The target is endoribonuclease YbeY from Spirochaetota.

Target sequence: MIGIDISYESDEMMARAPQDTVEAVLMKVLDLVGKDSCELSCSFVSERAMRDLNASYRDKDESTDILSFVQSDGNDGFDFPTDGDSPELLGDIIISLDDMEKNCEFFSVAPSQELARLLVHGVLHLVGWDHATNDMDEPMLMKQEELLKIVEKESIA

Starting minibinder sequence: RGLRFKVFKLFRKIRRMKRRIARTYEKDGDDPRVARYTAMLDELLRSFYRLAALEPDFPPGLSEQV

Modelled complex:
């Protein structure tokens, strides 16, 4: 039982990252990492909103293409009900398509491939992976690229 | 300082609770948990609107979805 909640700051963002496409990628990544009963959210936000969230959450006055909030990130006093069939709460993925496209232009990668990469990256964070640097020899980043190849192979069919 | 993050967390909790209510109702429309979850949702909504009033820059496109 997989629950994926997708929200968009604007209709323009929904057109750039269609709900069915994002959901299919997230479902596939969750399957690949062995999650069959969980919830997560994925929110698409403006560069302005991303900068504000990053400043508020990580105390960094800069924008980024992705933020992830694992469910275990501190206690805020509200406990969701854990009745019988409740799925595991993984957390939240937040993406700025504008910041993503800047990286696409800088690194000459297709936006659809980069979106899939960010979705893989976000899920890996939510299930407990981390990386200290952006070096591609980080175990999480190696795993990310492995999963991305599988996701792309199945999406192209 | 941390207010935008708190408003965003409430936004997410509200959407998650709505999903929980809808799912519980779909499985059994007479499930007594529906009323309990609805009361929790009302509490989350009151907190959200109180804090969001102090944070006018929170994206209106997201606020409309609560």

All structures and changes in binding described here were predicted by computation, not measured.

## Round 1: Asp57→Asn

With Asp57→Asn, the binder was predicted to hold the target about as tightly as the starting design, which remained the template for further mutations. Asp57 sat in a binder loop and only grazed the target's Arg48, while asparagine made no lasting contact. The negative charge seemed to contribute little.

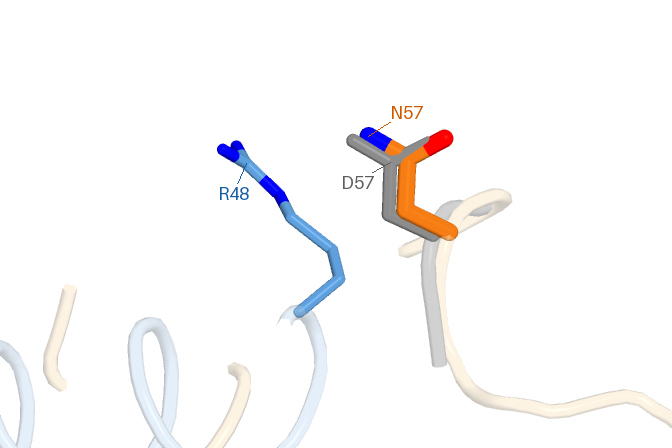
Asp57→Asn near the target's Arg48, with the old side chain in gray, the new one in orange and the target residue in blue. These views use one predicted model apiece and draw its polar contacts as dashes; a bond that most other predictions lack is treated as absent in the text.

## Round 2: Arg12→Val

Placed in the template, Arg12→Val seemed favorable to predicted binding, and the variant became the new template. Arg12, in the binder's first helix, had formed a hydrogen bond to the target's Ser41 and a salt bridge with its Asp92. Valine gave these up but still rested against Asp92.

Elsewhere, binder Arg1 settled against target Tyr57, and binder Gly2 gained a backbone-to-backbone hydrogen bond with target Ser56. A compact side chain may have let the helix seat better, while avoiding the cost of stripping water from a charged group.

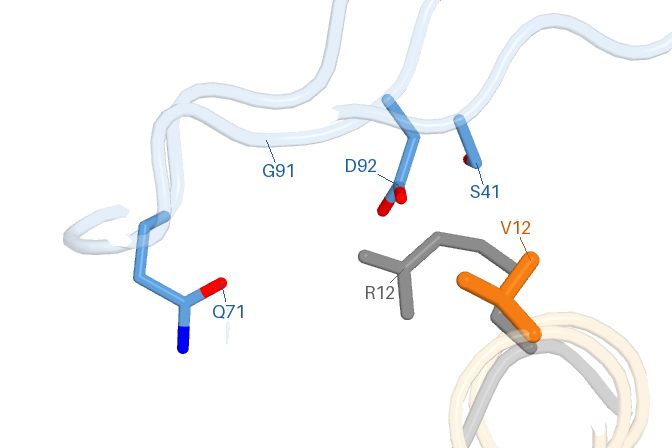
Arg12→Val with the target's Ser41, Gln71, Gly91 and Asp92.

## Round 3: Asp57→Asn on the Val12 template

Predicted binding strength for the Asp57→Asn variant seemed level with the updated template, so the mutation was not kept. Neither side chain held a steady contact with the target from this loop position, which probably explained the indifference.

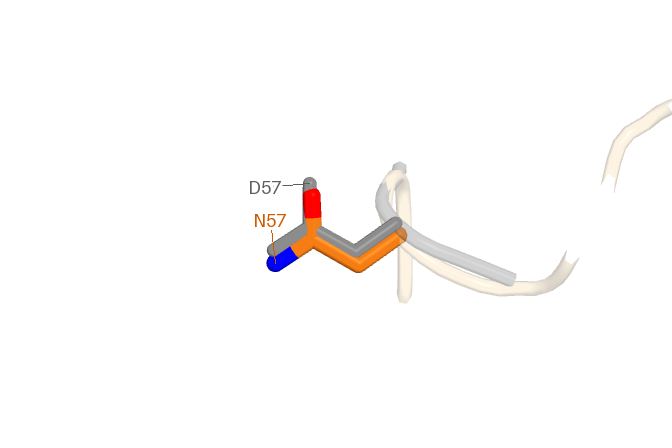
Asp57→Asn, with no target residue near enough to be shown.

## Round 4: Arg36→Lys

In simulations of the complex, the Arg36→Lys variant was predicted to bind about as favorably as the template, which stayed in place. Lysine preserved the salt bridge from the binder's second helix to the target's Asp83, and binder Met17 picked up contact with target Phe78. Either positive side chain apparently suited the acidic partner.

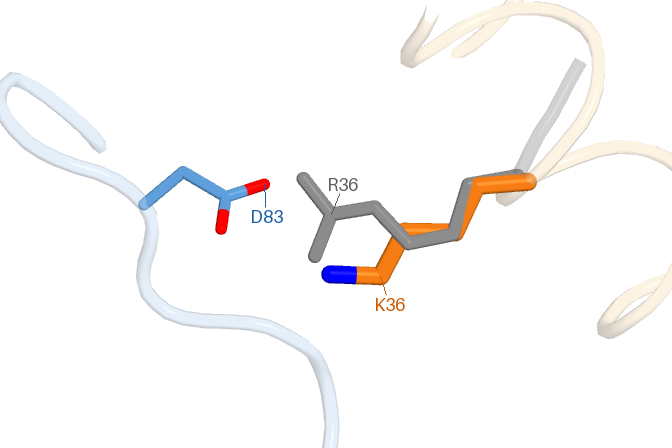
Arg36→Lys beside the target's Asp83.

## Round 5: Leu62→Met

Leu62→Met amounted to a downgrade in predicted binding and was dropped. Leu62, in the binder's third helix, lay against the target's Glu9. Methionine kept that contact and also reached target Val45, but binder Arg1 lost contact with target Tyr57, and binder Gly2 lost its hydrogen bonding to target Ser56. The longer side chain may have nudged the binder out of its best fit.

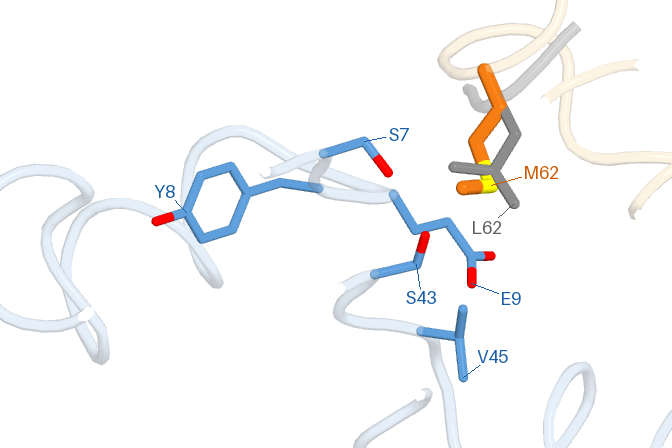
Leu62→Met among the target's Ser7, Tyr8, Glu9, Ser43 and Val45.

## Round 6: Gly2→Lys

The prediction flagged Gly2→Lys as probably looser than the template, and it was set aside. In the binder's opening loop, glycine had bonded to the target's Ser56 through its backbone. Lysine touched Ser56, hydrogen-bonded to that residue's backbone and added a salt bridge with target Asp59.

However, binder Phe5 lost its backbone hydrogen bond to Ser56, and binder Arg1 left target Tyr57. Glycine can adopt backbone angles that are awkward for other residues, and that freedom may have been worth more than a new charge pair.

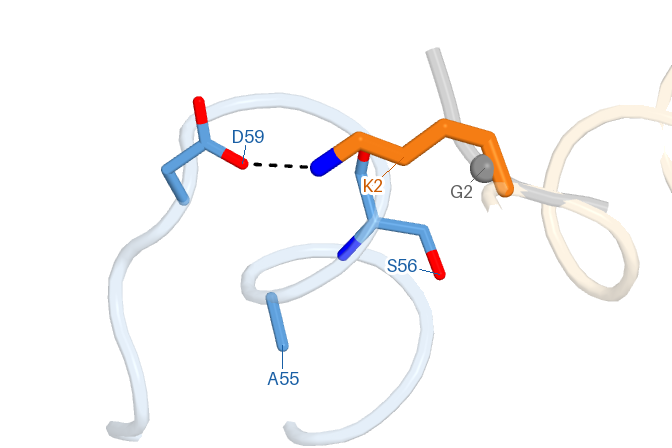
Gly2→Lys with the target's Ala55, Ser56 and Asp59.

## Round 7: Met40→Leu

With Met40→Leu, the modelled binder appeared to bind just as tightly, and the template was unchanged. From the second helix, both side chains leaned on the target's Phe78 and Pro81. This nonpolar surface seemed content with either medium-sized hydrophobic residue.

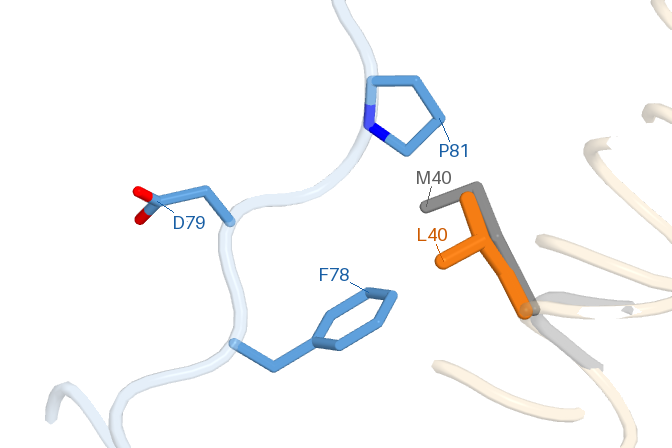
Met40→Leu next to the target's Phe78, Asp79 and Pro81.

## Round 8: Phe8→Ile

In the template, Phe8→Ile seemed strongly unfavorable to predicted binding and was rejected. Phe8, in the binder's first helix, had nestled among the target's Ser43, Leu53, Phe69 and Ile94. The isoleucine variant could not be placed reliably on the target, so its contacts could not be read. A shorter, branched side chain plausibly failed to replace the broad ring on this mostly hydrophobic patch.

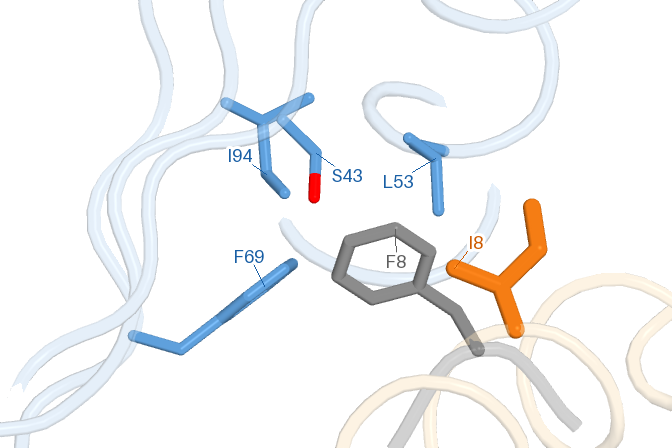
Phe8→Ile with the target's Ser43, Leu53, Phe69 and Ile94.

## Round 9: Phe8→Thr

Computed binding strength for the Phe8→Thr variant was lower than for the template, which kept its phenylalanine. Small, polar threonine left the hydrophobic patch and touched target Tyr57 as the binder shifted position. Binder Lys9 also met Tyr57, and binder Arg16 hydrogen-bonded to the backbone of target Phe69 and Val70. Meanwhile, binder Arg1 and Gly2 lost their hold on target Tyr57 and Ser56. The rearrangement suggested that the ring had helped fix the binder's placement.

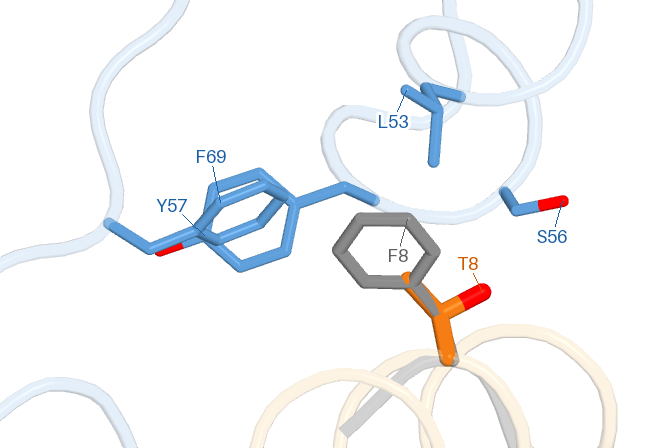
Phe8→Thr, with the old binder overlaid on the new pose, near the target's Leu53, Ser56, Tyr57 and Phe69.

## Round 10: Gln65→Met

In simulations, the Gln65→Met variant was predicted to bind less favorably than the template and was discarded. Gln65, in the binder's third helix, had hydrogen-bonded to the backbone of target Tyr8. Methionine, lacking the side-chain amide, simply lay against target Ser7. Hydrogen bonds also disappeared from binder Gly2 and Phe5 to target Ser56, and from binder Arg15 to the backbone of target Ile6. Glutamine's directional bond may have steadied the wider interface.

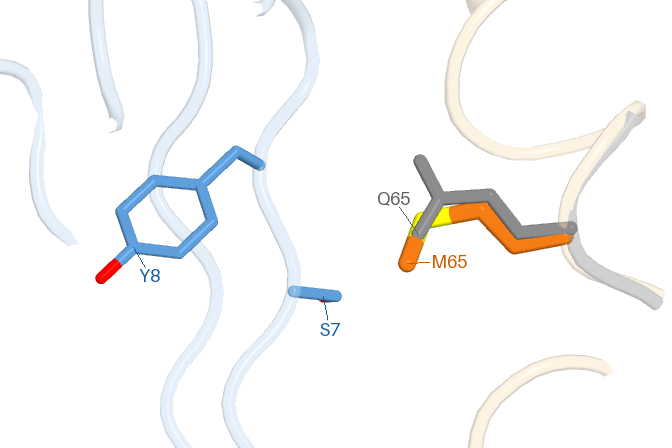
Gln65→Met beside the target's Ser7 and Tyr8.

## Round 11: Leu62→Lys

Leu62→Lys was a large downgrade to predicted binding, and the template kept its leucine. Leucine had rested on the target's Glu9, so a positive charge might have looked like a natural match. Yet no dependable binding arrangement emerged, leaving no contacts to explain the drop. Together with the methionine result, this suggested that leucine's particular shape mattered, perhaps in positioning the third helix.

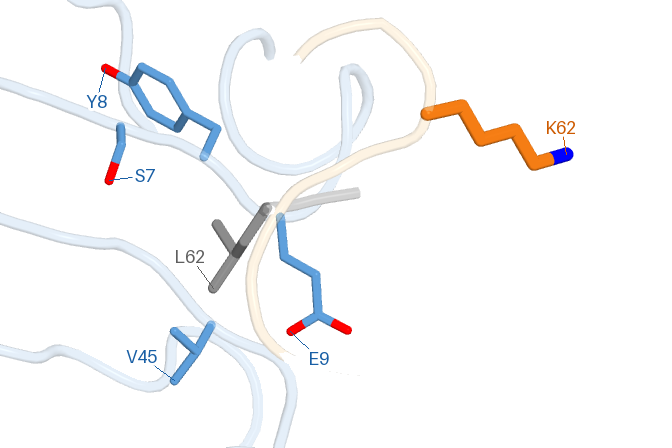
Leu62→Lys, with the variant overlaid on the earlier design's pose, near the target's Ser7, Tyr8, Glu9 and Val45.

## Round 12: Phe8→Leu

Phe8→Leu was flagged in the modelling as probably looser than the template and was not adopted. Leucine still reached the target's Leu53 and Ile94, but not its Ser43 or Phe69. Binder Arg1 and Gly2 again let go of target Tyr57 and Ser56. All three replacements pointed to a need for the full aromatic ring, although the contacts did not explain why isoleucine fared worst.

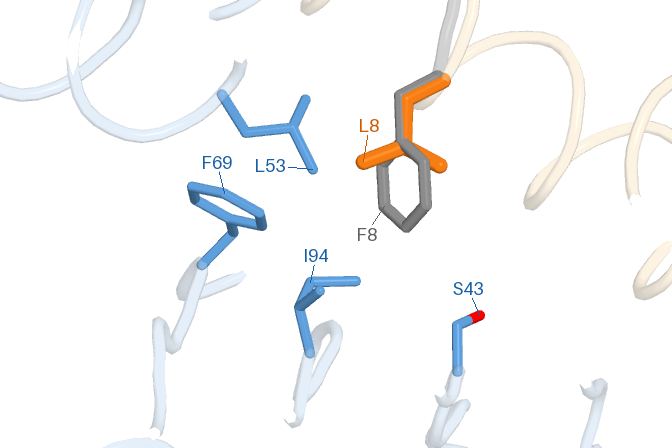
Phe8→Leu among the target's Ser43, Leu53, Phe69 and Ile94.

## Round 13: Lys13→Asn

With Lys13→Asn, the binder was predicted to bind far more tightly, and this variant became the template. Lys13, in the first helix, had formed a salt bridge with the target's Asp76, hydrogen-bonded to the backbone of its Phe78 and pressed against its Phe78 and Phe80. Asparagine retained only the Phe80 contact. Binder Met17 gained contact with Phe78, while binder Val12 drew away from target Asp92.

The contacts alone did not account for so large a gain. Possibly a short, neutral residue let the target's aromatic loop settle more comfortably against the binder.

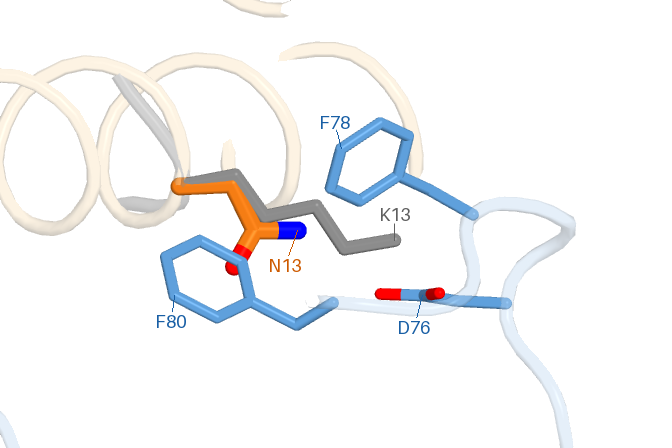
Lys13→Asn with the target's Asp76, Phe78 and Phe80.

## Round 14: Arg4→Phe

Added to the template, Arg4→Phe seemed favorable to computed binding and was carried forward alongside Val12 and Asn13. Arg4, early in the binder's first helix, had formed a salt bridge with the target's Asp52. Phenylalanine lost the charge pairing but spread across Ala49, Asp52 and Leu53 of the target helix. Covering that nonpolar surface probably paid more than the salt bridge had.

Binder Lys9 also gained contact with target Phe69, and the improvement came despite binder Asp57 approaching the like-charged Asp52.

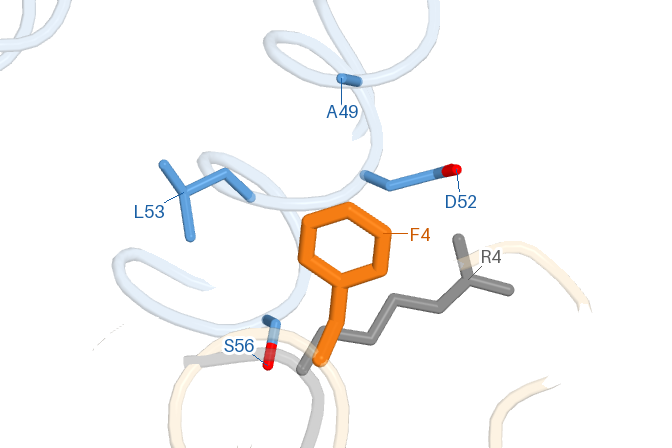
Arg4→Phe against the target's Ala49, Asp52, Leu53 and Ser56.

## Round 15: Arg1→Met

Predicted binding strength for the Arg1→Met variant seemed on a par with the template, so arginine stayed. At the tip of the binder's opening loop, methionine maintained the contact with target Tyr57 and added one with target Asn75. A long side chain apparently sufficed here, charged or not.

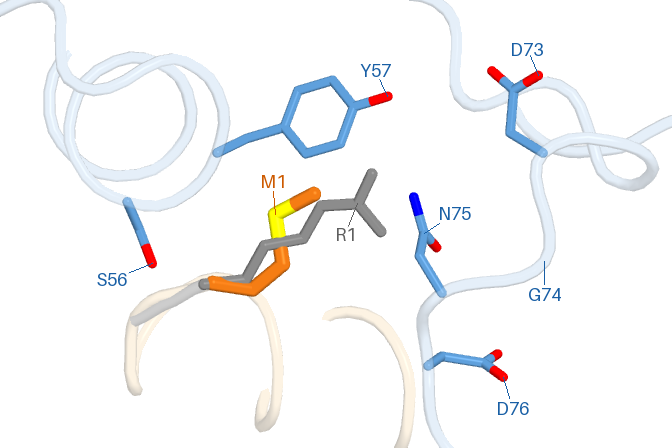
Arg1→Met near the target's Ser56, Tyr57 and Asp73 through Asp76.

## Round 16: Leu44→Met

In the simulated complex, the Leu44→Met variant was predicted to bind as favorably as the template and was not taken up. Both residues touched the target's Phe78 from the binder's second helix, as might be expected of a conservative hydrophobic swap. Binder Lys9 lost contact with target Phe69 at no evident cost.

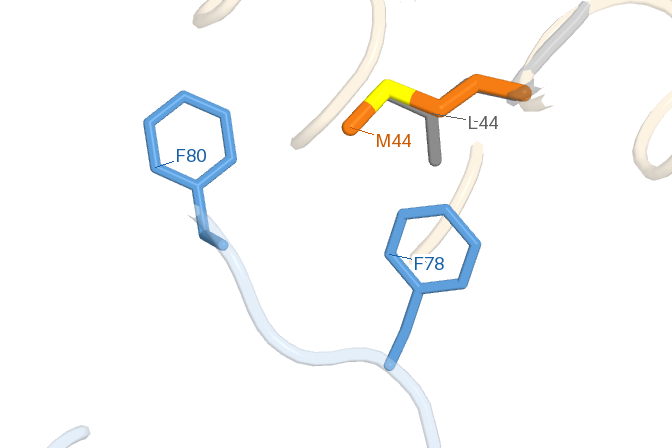
Leu44→Met beside the target's Phe78 and Phe80.

## Round 17: Lys9→Leu

Lys9→Leu counted as a neutral mutation for predicted binding, leaving the template as it was. Lys9, in the binder's first helix, had touched target Phe69 and formed a salt bridge with target Asp92. Leucine merely brushed the target's Asp76 and Asp92, while binder Asn13 gained contact with target Phe78. The salt bridge seemed dispensable, perhaps because binder Arg16 also paired with Asp92.

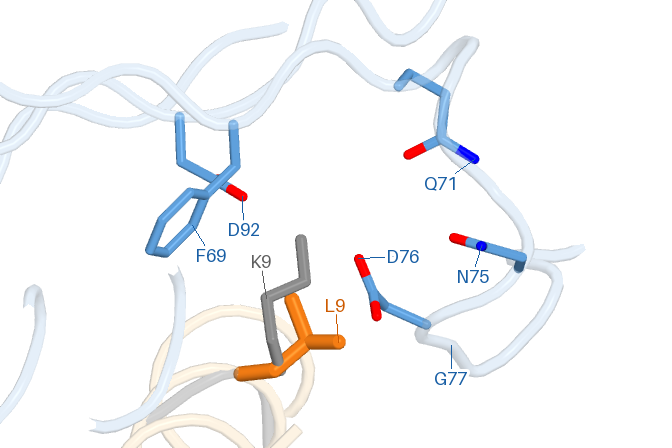
Lys9→Leu with target residues including Phe69, Gln71, Asp76 and Asp92.

## Round 18: Leu44→Asp

The prediction marked Leu44→Asp as probably indistinguishable from the template, and leucine was retained. Aspartate made no stable contact with the target, whose Phe78 parted from binder positions 17, 40 and 44 and met binder Lys6, Lys9 and Leu10 instead. The target's loop may have been flexible enough to find other partners for its ring, offsetting the loss.

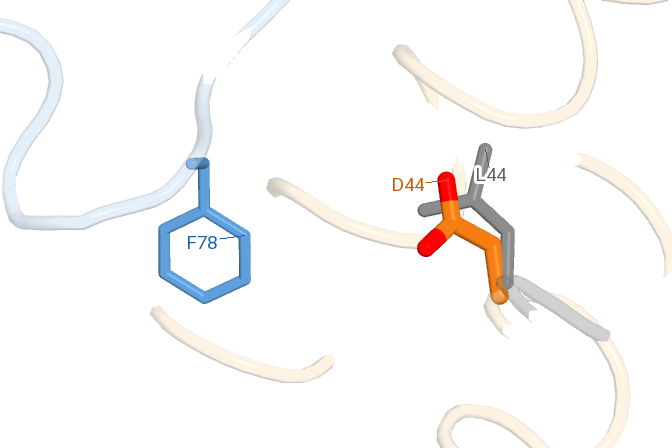
Leu44→Asp with the target's Phe78.

## The best design

The best design was the template from round 14, carrying Arg12→Val, Lys13→Asn and Arg4→Phe. It was predicted to bind far better than the starting design, and its interface was modelled with confidence.

Final sequence: RGLFFKVFKLFVNIRRMKRRIARTYEKDGDDPRVARYTAMLDELLRSFYRLAALEPDFPPGLSEQV

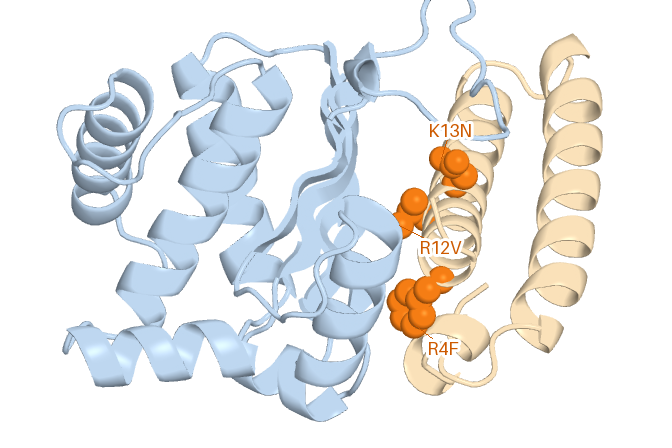
The whole final complex, with the target in pale blue, the binder in pale orange and the side chains that differ from the start as orange spheres.

## What this target wants from a binder

The predictions favored an aromatic face on the binder's first helix, with Phe4, Phe5 and Phe8 gathered around target Leu53, and the latter two reaching target Phe69. Further along, they preferred compact, neutral Val12 and Asn13 to the long, positive residues those replaced. Positive charge still featured in the modelled interface, with binder Arg15 and Arg19 pairing with target Asp5, binder Arg16 with target Asp92, and binder Arg20 and Arg23 with target Glu39, though none of these was mutated.

Near the binder's ends, the predictions favored Gly2 for backbone bonding to target Ser56, Leu62 against target Glu9, and polar Gln65 for its bond to the backbone of target Tyr8. Binder positions 1, 9, 36, 40, 44 and 57 tolerated the substitutions tried without benefiting.

The changes to avoid were smaller, nonaromatic residues at binder position 8, lysine at 2 or 62, and methionine at 62 or 65. Salt bridges alone were a poor guide to predicted binding, since every retained mutation gave one up.